Q: A leucine on the target, a response regulator, sits where two helices and a loop of an 80-residue minibinder meet its surface.

The target is: MMEKHILIIEDDADIKDVLTAILSEEGYQITAILEADDIIKTVFEIKPDIIITDYILHGINGGEYCSQIKNHAETSHLPVIILSGYGKVLESLGHYGADMIINKPFENEELCNNVASLLNGQSAAMGKQ

The starting binder is: SNPFEAFVDALVRESEELVKREGFDEEKIFNDNKDKLEARFYALVEENGMQLSDKEKAEILEELLEIRRILIRKAIKALQ

Predicted structure:
Amino acid sequence: MMEKHILIIEDDADIKDVLTAILSEEGYQITAILEADDIIKTVFEIKPDIIITDYILHGINGGEYCSQIKNHAETSHLPVIILSGYGKVLESLGHYGADMIINKPFENEELCNNVASLLNGQSAAMGKQ
Amino acid sequence: SNPFEAFVDALVRESEELVKREGFDEEKIFNDNKDKLEARFYALVEENGMQLSDKEKAEILEELLEIRRILIRKAIKALQ
């Protein structure tokens, strides 16, 4: 059993539940939220190994979450995936330092493989301990 | 910070204000504000000297307009 913890930020409850089910089946611990008032505080409380955020959320741009995480010294190492239906905007107008953009719609296998890939890179670095 | 990331960030904030001011008719809000968004995008591209083809600008603009529509819809849901 993997002990990796995923934080998901998705303001559509149905999509949030689908993402949770897909990634839980792979053996991850999941915390899924609709929004975060203070993303850095949330990350410190949850202590995730990877963050997955939707790009366009009510009241906030998910890229701002990513930018804050990447600009904070204690969280900047965390992988961040942005889920988006708007790849041209992100490719041309800025991706907020995200480690990966996954375009909607996506296959379950695409999501799971990309999450595992980013976590394996993190595990390899930590394996030097 | 990236001026284009700031541009998208502003769309998020503005969409909620548009709904608060103009009501809950998604299509009317979108159509009444479409041309202004287009002009702002082309001004942004010009002011920053972006080397985008006409096709690339059209594709980006199409996505920006869809983002605006989604944001209006989300704002209406939140304020109902």

How should I read the replacements in this binder?

A: Each step is compared with the template, the best design so far. The structures and binding effects are all computed, not measured, and may be mistaken.

Q: Does changing glutamate 63 to lysine weaken binding?

A: Yes, it is predicted to. The binder's Glu63, in helix 3, hydrogen-bonds to the backbone of target Gly87, Lys88 and Val89. Lysine gets no reliable placement, but it probably cannot substitute for a carboxylate that accepts bonds from backbone amides.

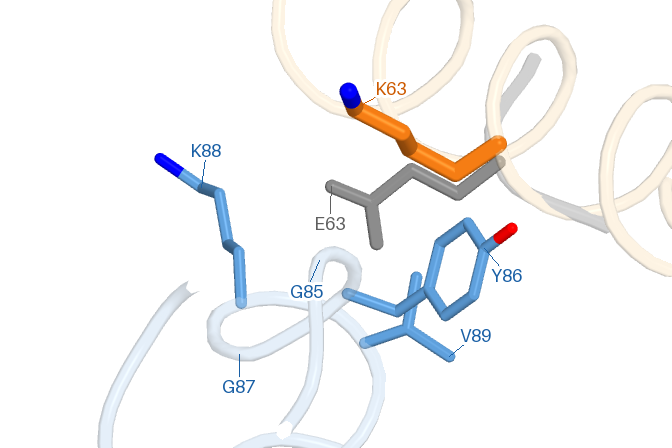
Glutamate 63 to lysine beside target Gly87, Lys88 and Val89, with the old side chain gray, the new one orange and the target's residues blue. Here and below, any dashes link polar atoms that lie close in one sampled model; the text counts only contacts that most of the models share.

Q: Real talk, is glutamate 63 to valine plus leucine 64 to lysine bad news for binding?

A: Yes, predicted binding suffers badly. Neither new residue can be placed confidently. Valine cannot make glutamate's hydrogen bonds, and lysine puts charge where leucine meets target Val89 and Leu93. Either could be responsible.

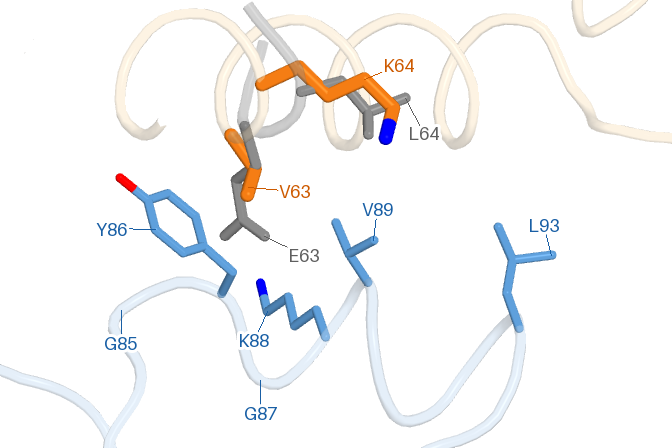
Glutamate 63 to valine and leucine 64 to lysine, near target Tyr86, Lys88, Val89 and Leu93.

Q: Rate phenylalanine 4 to methionine as positive, negative or null for affinity.

A: Null, by prediction. Both hydrophobic side chains rest against target Leu93. Some contacts elsewhere drop away at no evident cost, and the template stays.

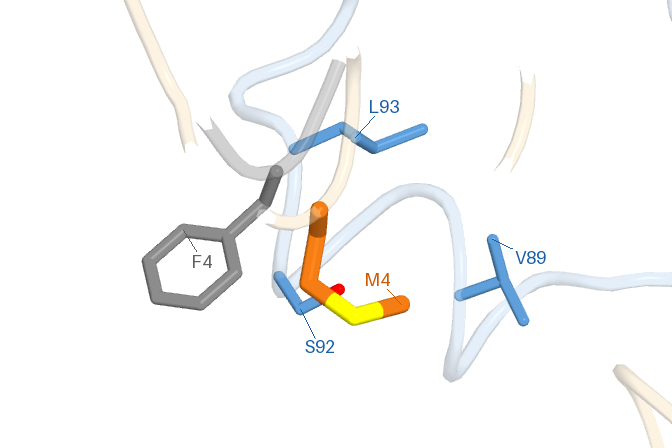
Phenylalanine 4 to methionine, near target Val89, Ser92 and Leu93.

Q: Does aspartate 9 to asparagine weaken binding?

A: No, it strengthens predicted binding. The binder's Asp9, in helix 1, hydrogen-bonds to target Asn61 and Tyr96 but lies near the target's negative Glu64. Asparagine keeps the Asn61 bond and bonds to Glu64, so relief of repulsion is the likely benefit. This becomes the template.

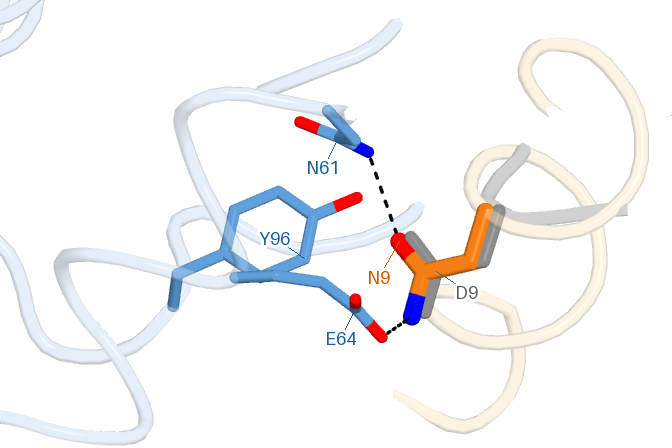
Aspartate 9 to asparagine, near target Asn61, Glu64 and Tyr96.

Q: Is leucine 18 to valine bad news for binding?

A: No, the predicted news is neutral. Neither side chain at this helix 1 position keeps a steady hold on the target, and leucine stays.

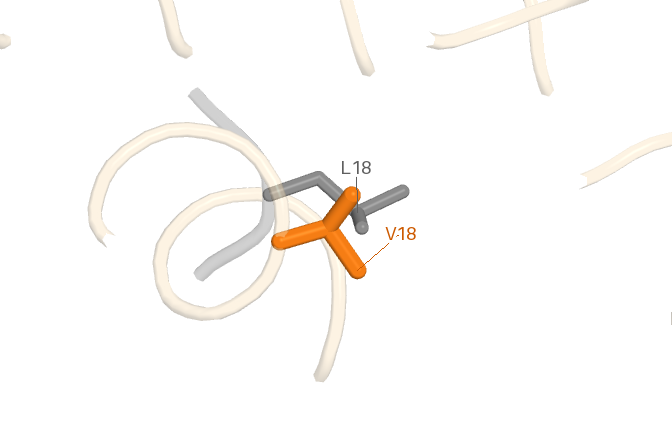
Leucine 18 to valine, with no target residue near enough to draw.

Q: How does lysine 74 to arginine rate for affinity?

A: Negative, as computed. Both form a salt bridge from helix 3 to target Asp11. Lysine also lies against target Ile56, Leu57 and His58, whereas arginine trades that packing for a bond to the Ile56 backbone. Shape seems to matter alongside charge.

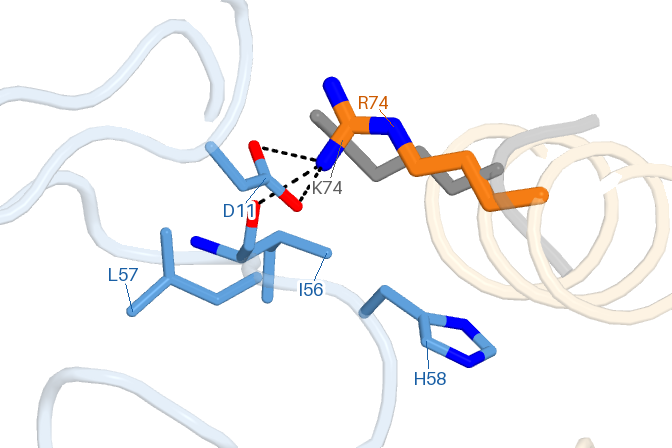
Lysine 74 to arginine, near target Asp11, Ile56, Leu57 and His58.

Q: Does isoleucine 67 to valine weaken binding?

A: Yes, the predicted loss is large. The binder's Ile67 reaches target Ile56, Tyr86 and Val89, while valine reaches only Tyr86. The binder's Glu63 also loses its bond to target Gly87. Being one carbon smaller apparently leaves this hydrophobic patch underfilled.

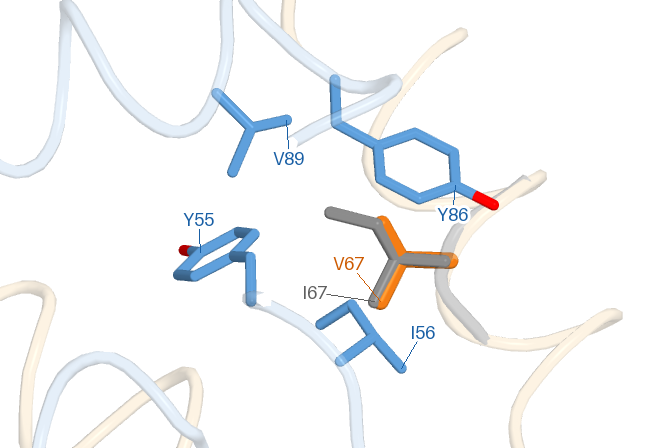
Isoleucine 67 to valine, near target Ile56, Tyr86 and Val89.

Q: Real talk, is leucine 71 to alanine bad news?

A: No, good news: predicted binding rises sharply, and this becomes the template. Leucine touches target Ile56, while alanine has no lasting contact. Elsewhere, binder Arg13 gains a salt bridge to target Glu64 and binder Met50 meets target Leu93, though binder Asn9 loses its Glu64 bond. The smaller residue may let the helices settle better, but the contacts don't fully explain the gain.

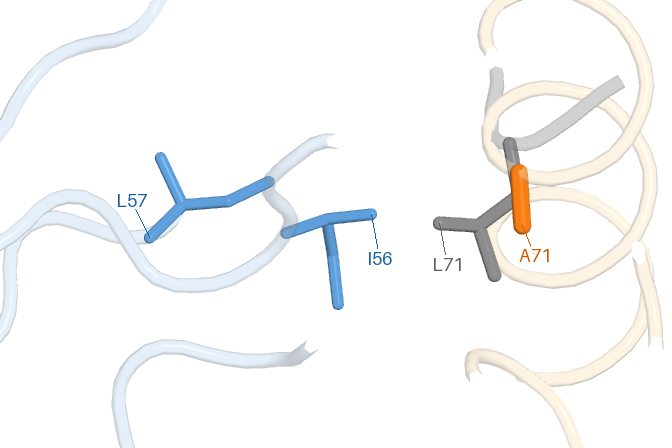
Leucine 71 to alanine, near target Ile56 and Leu57.

Q: Rate asparagine 9 to tryptophan together with glutamate 63 to tryptophan.

A: Strongly negative for predicted affinity. Neither tryptophan has a dependable position. Bulky rings plausibly disrupt the bonds to target Asn61 and Tyr96, those to the target backbone around Lys88, or both.

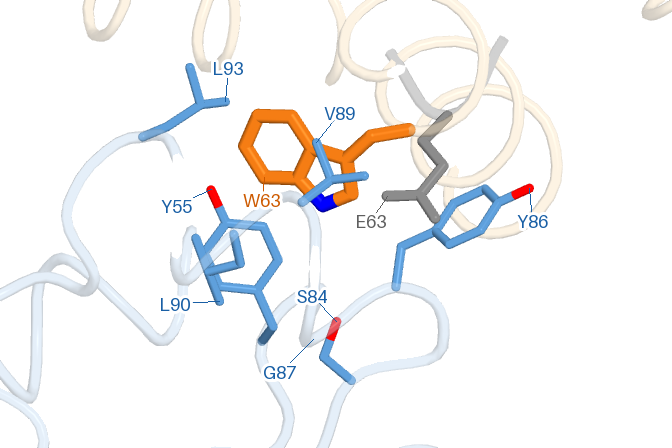
Glutamate 63 to tryptophan, near target Tyr86, Gly87 and Val89.

Q: Does lysine 74 to glutamine weaken binding?

A: Yes, greatly, according to the prediction. In this template, lysine pairs with target Asp11, bonds to the target's Ile56 backbone and leans on its His58. Neutral glutamine only grazes them, which suggests that charge and reach both count.

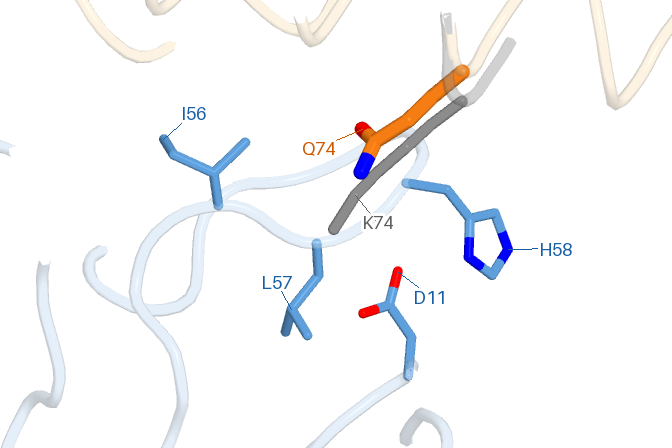
Lysine 74 to glutamine, near target Asp11, Ile56 and His58.

Q: Is glutamate 16 to valine bad news for binding?

A: No, it is predicted to be neutral. Glutamate, in helix 1, only brushes target His58, and valine is similarly loose against His58 and Gly59. The template is unchanged.

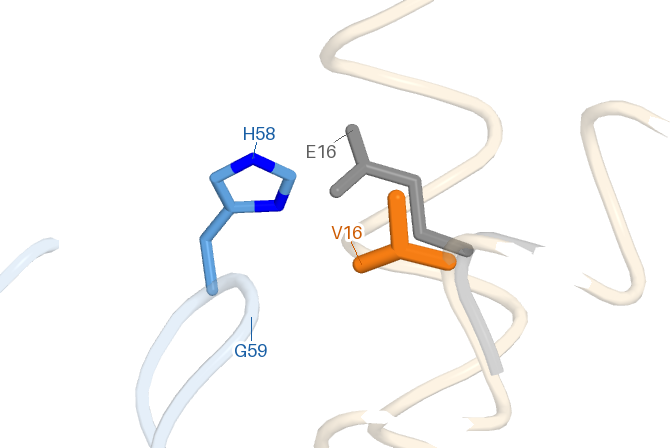
Glutamate 16 to valine, near target His58 and Gly59.

Q: Rate phenylalanine 4 to proline combined with glutamate 16 to valine.

A: Positive for predicted affinity, and both enter the template. Proline keeps the contact with target Leu93, which binder Val8 now joins. Since the valine replacement alone is neutral, the gain probably depends on proline, alone or in partnership. Its compact ring may suit the start of helix 1.

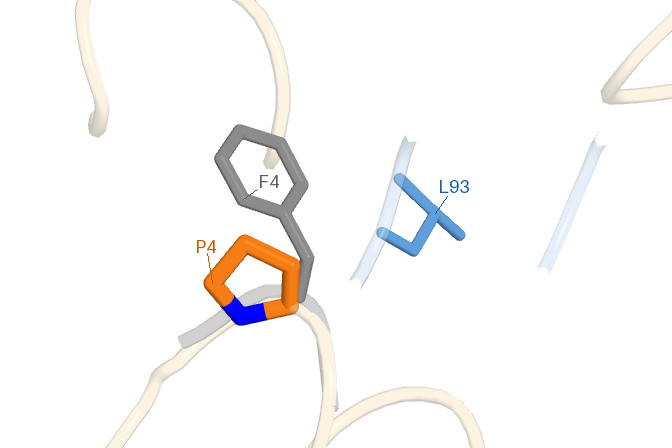
Phenylalanine 4 to proline, beside target Leu93.

Q: Does valine 12 to tyrosine with isoleucine 60 to asparagine weaken binding?

A: Yes, modelled binding falls steeply. Tyrosine keeps valine's contact with target Ile60 but loses target Gly59. Asparagine swaps packing against target Lys88, Ser92 and Leu93 for hydrogen bonds to Ser92 and the Val89 backbone. The binder's Lys74 also loses part of its grip. Crowding or added polarity could be the cause, and this step cannot separate them.

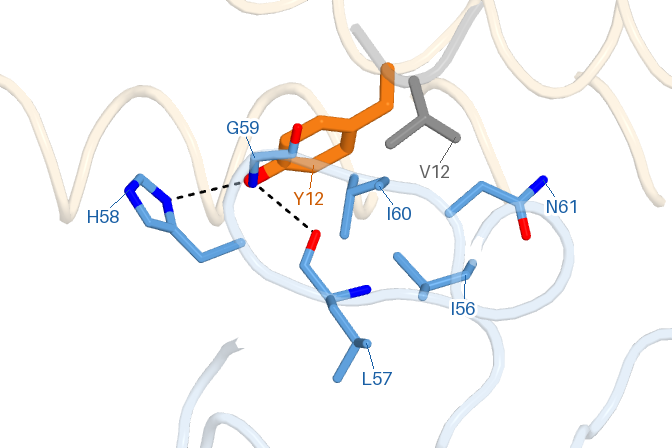
Valine 12 to tyrosine, near target Gly59, Ile60 and Asn61.

Q: Real talk, is isoleucine 60 to valine bad news?

A: No, predicted binding holds about level. Valine, in helix 3, still meets target Lys88 and Leu93, and losing target Ser92 seems to cost little. Isoleucine stays.

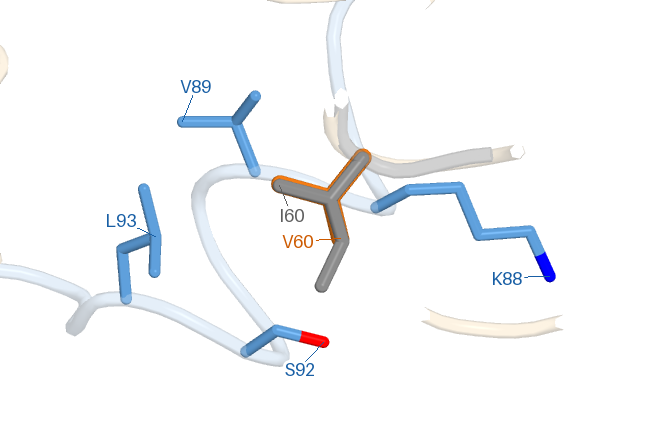
Isoleucine 60 to valine, near target Lys88, Ser92 and Leu93.

Q: Is isoleucine 60 to alanine positive, negative or null?

A: Null is the expectation, so the template stays. Alanine hardly reaches that same patch, while binder Leu52 picks up target Ser92, perhaps compensating. Bulk here seems dispensable.

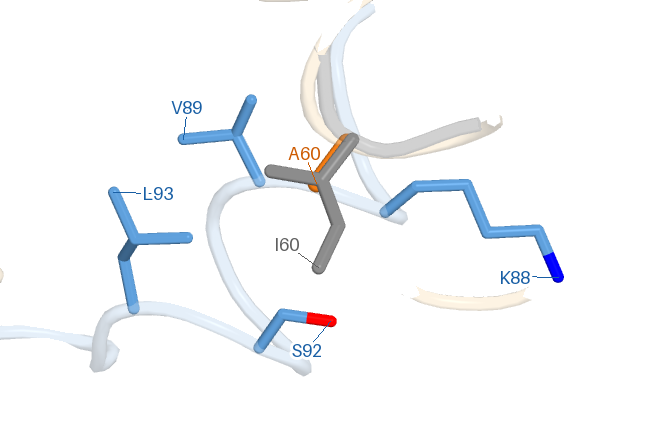
Isoleucine 60 to alanine, near target Lys88, Val89, Ser92 and Leu93.

Q: Does methionine 50 to leucine weaken binding?

A: No, modelled binding looks unaffected. This loop position largely gives up its contact with target Leu93, but binder Phe41 gains one, which may offset the loss. Methionine is kept.

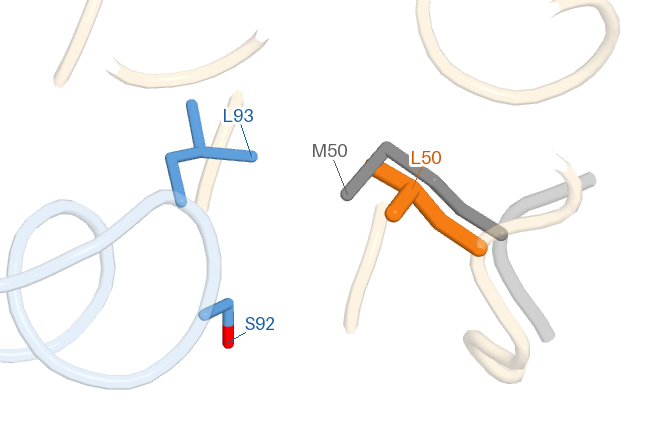
Methionine 50 to leucine, near target Ser92 and Leu93.

Q: Is glutamate 5 to lysine plus isoleucine 70 to glutamate bad news?

A: Yes, predicted binding suffers. The binder's Lys5 keeps its main-chain bonds but lacks glutamate's side-chain bonds to the backbone of target His95 and Tyr96. Its Glu70 touches target Ile56 and bonds to target Tyr86, which isoleucine only skims. The lost bonds are a plausible cause, but neither replacement is tested alone.

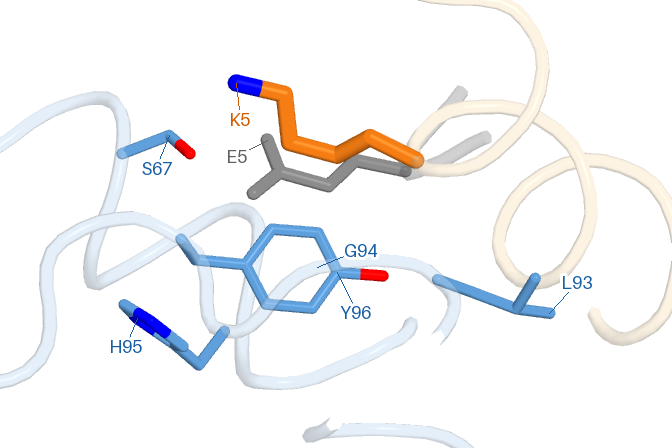
Glutamate 5 to lysine, near target Leu93, Gly94, His95 and Tyr96.

Q: Rate alanine 78 to methionine for affinity.

A: Null, as modelled. Near the end of helix 3, both residues touch target His58, and the extra length finds no new partner. Alanine stays.

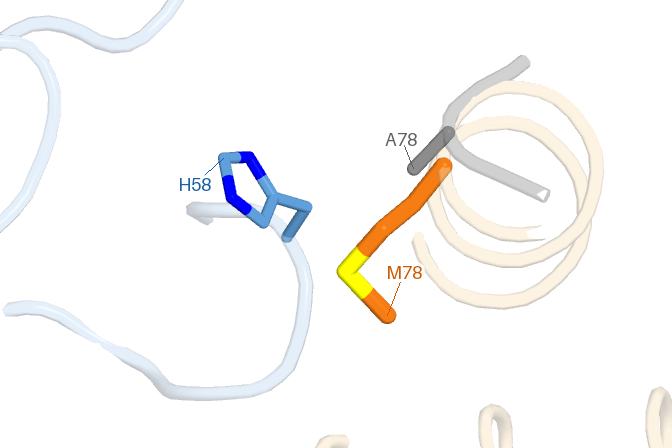
Alanine 78 to methionine, beside target His58.

Q: Does asparagine 9 to tyrosine weaken binding?

A: Yes, it is expected to. Tyrosine lies against target Asn61, Glu64 and Tyr96 and bonds to target Ser67, but gives up asparagine's bonds to Asn61 and Tyr96. The binder's Glu5 and Arg13 lose contacts too, suggesting that the ring unsettles its neighbors.

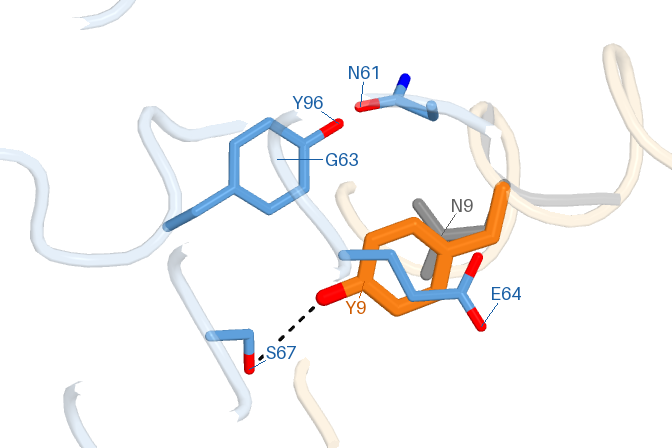
Asparagine 9 to tyrosine, near target Asn61, Glu64, Ser67 and Tyr96.

Q: Which design comes out best overall?

A: The one carrying phenylalanine 4 to proline, aspartate 9 to asparagine, glutamate 16 to valine and leucine 71 to alanine. It is predicted to bind far better than the start, with a confidently modelled interface.

Its sequence is: SNPPEAFVNALVRESVELVKREGFDEEKIFNDNKDKLEARFYALVEENGMQLSDKEKAEILEELLEIRRIAIRKAIKALQ

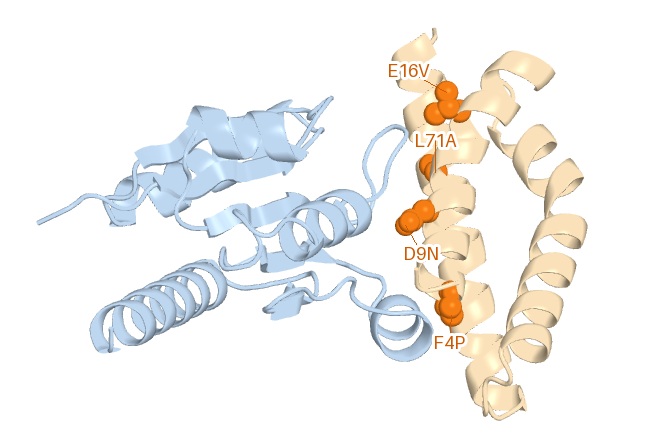
The final complex, with the target pale blue, the binder pale orange and side chains that differ from the start as orange spheres.

Q: So what does this target want from a binder?

A: On binder helix 3, the predictions favor Glu63 to bond with the target backbone from Gly87 to Val89, Ile67 to fill the patch of target Ile56, Tyr86 and Val89, and Lys74 to pair with target Asp11. They prefer small alanine to leucine at position 71.

On helix 1, they favor neutral, polar Asn9 near target Glu64, and Pro4 against target Leu93, at least alongside binder Val16. Keeping binder Glu5, Val12 and Leu64 looks prudent, although that evidence comes from paired replacements. Binder positions 18, 50, 60 and 78 tolerate the nonpolar alternatives tried.

The predictions argue against a negative charge or a bulky ring at binder position 9, a charge reversal at 63, a shorter side chain at 67, and either arginine or glutamine at 74.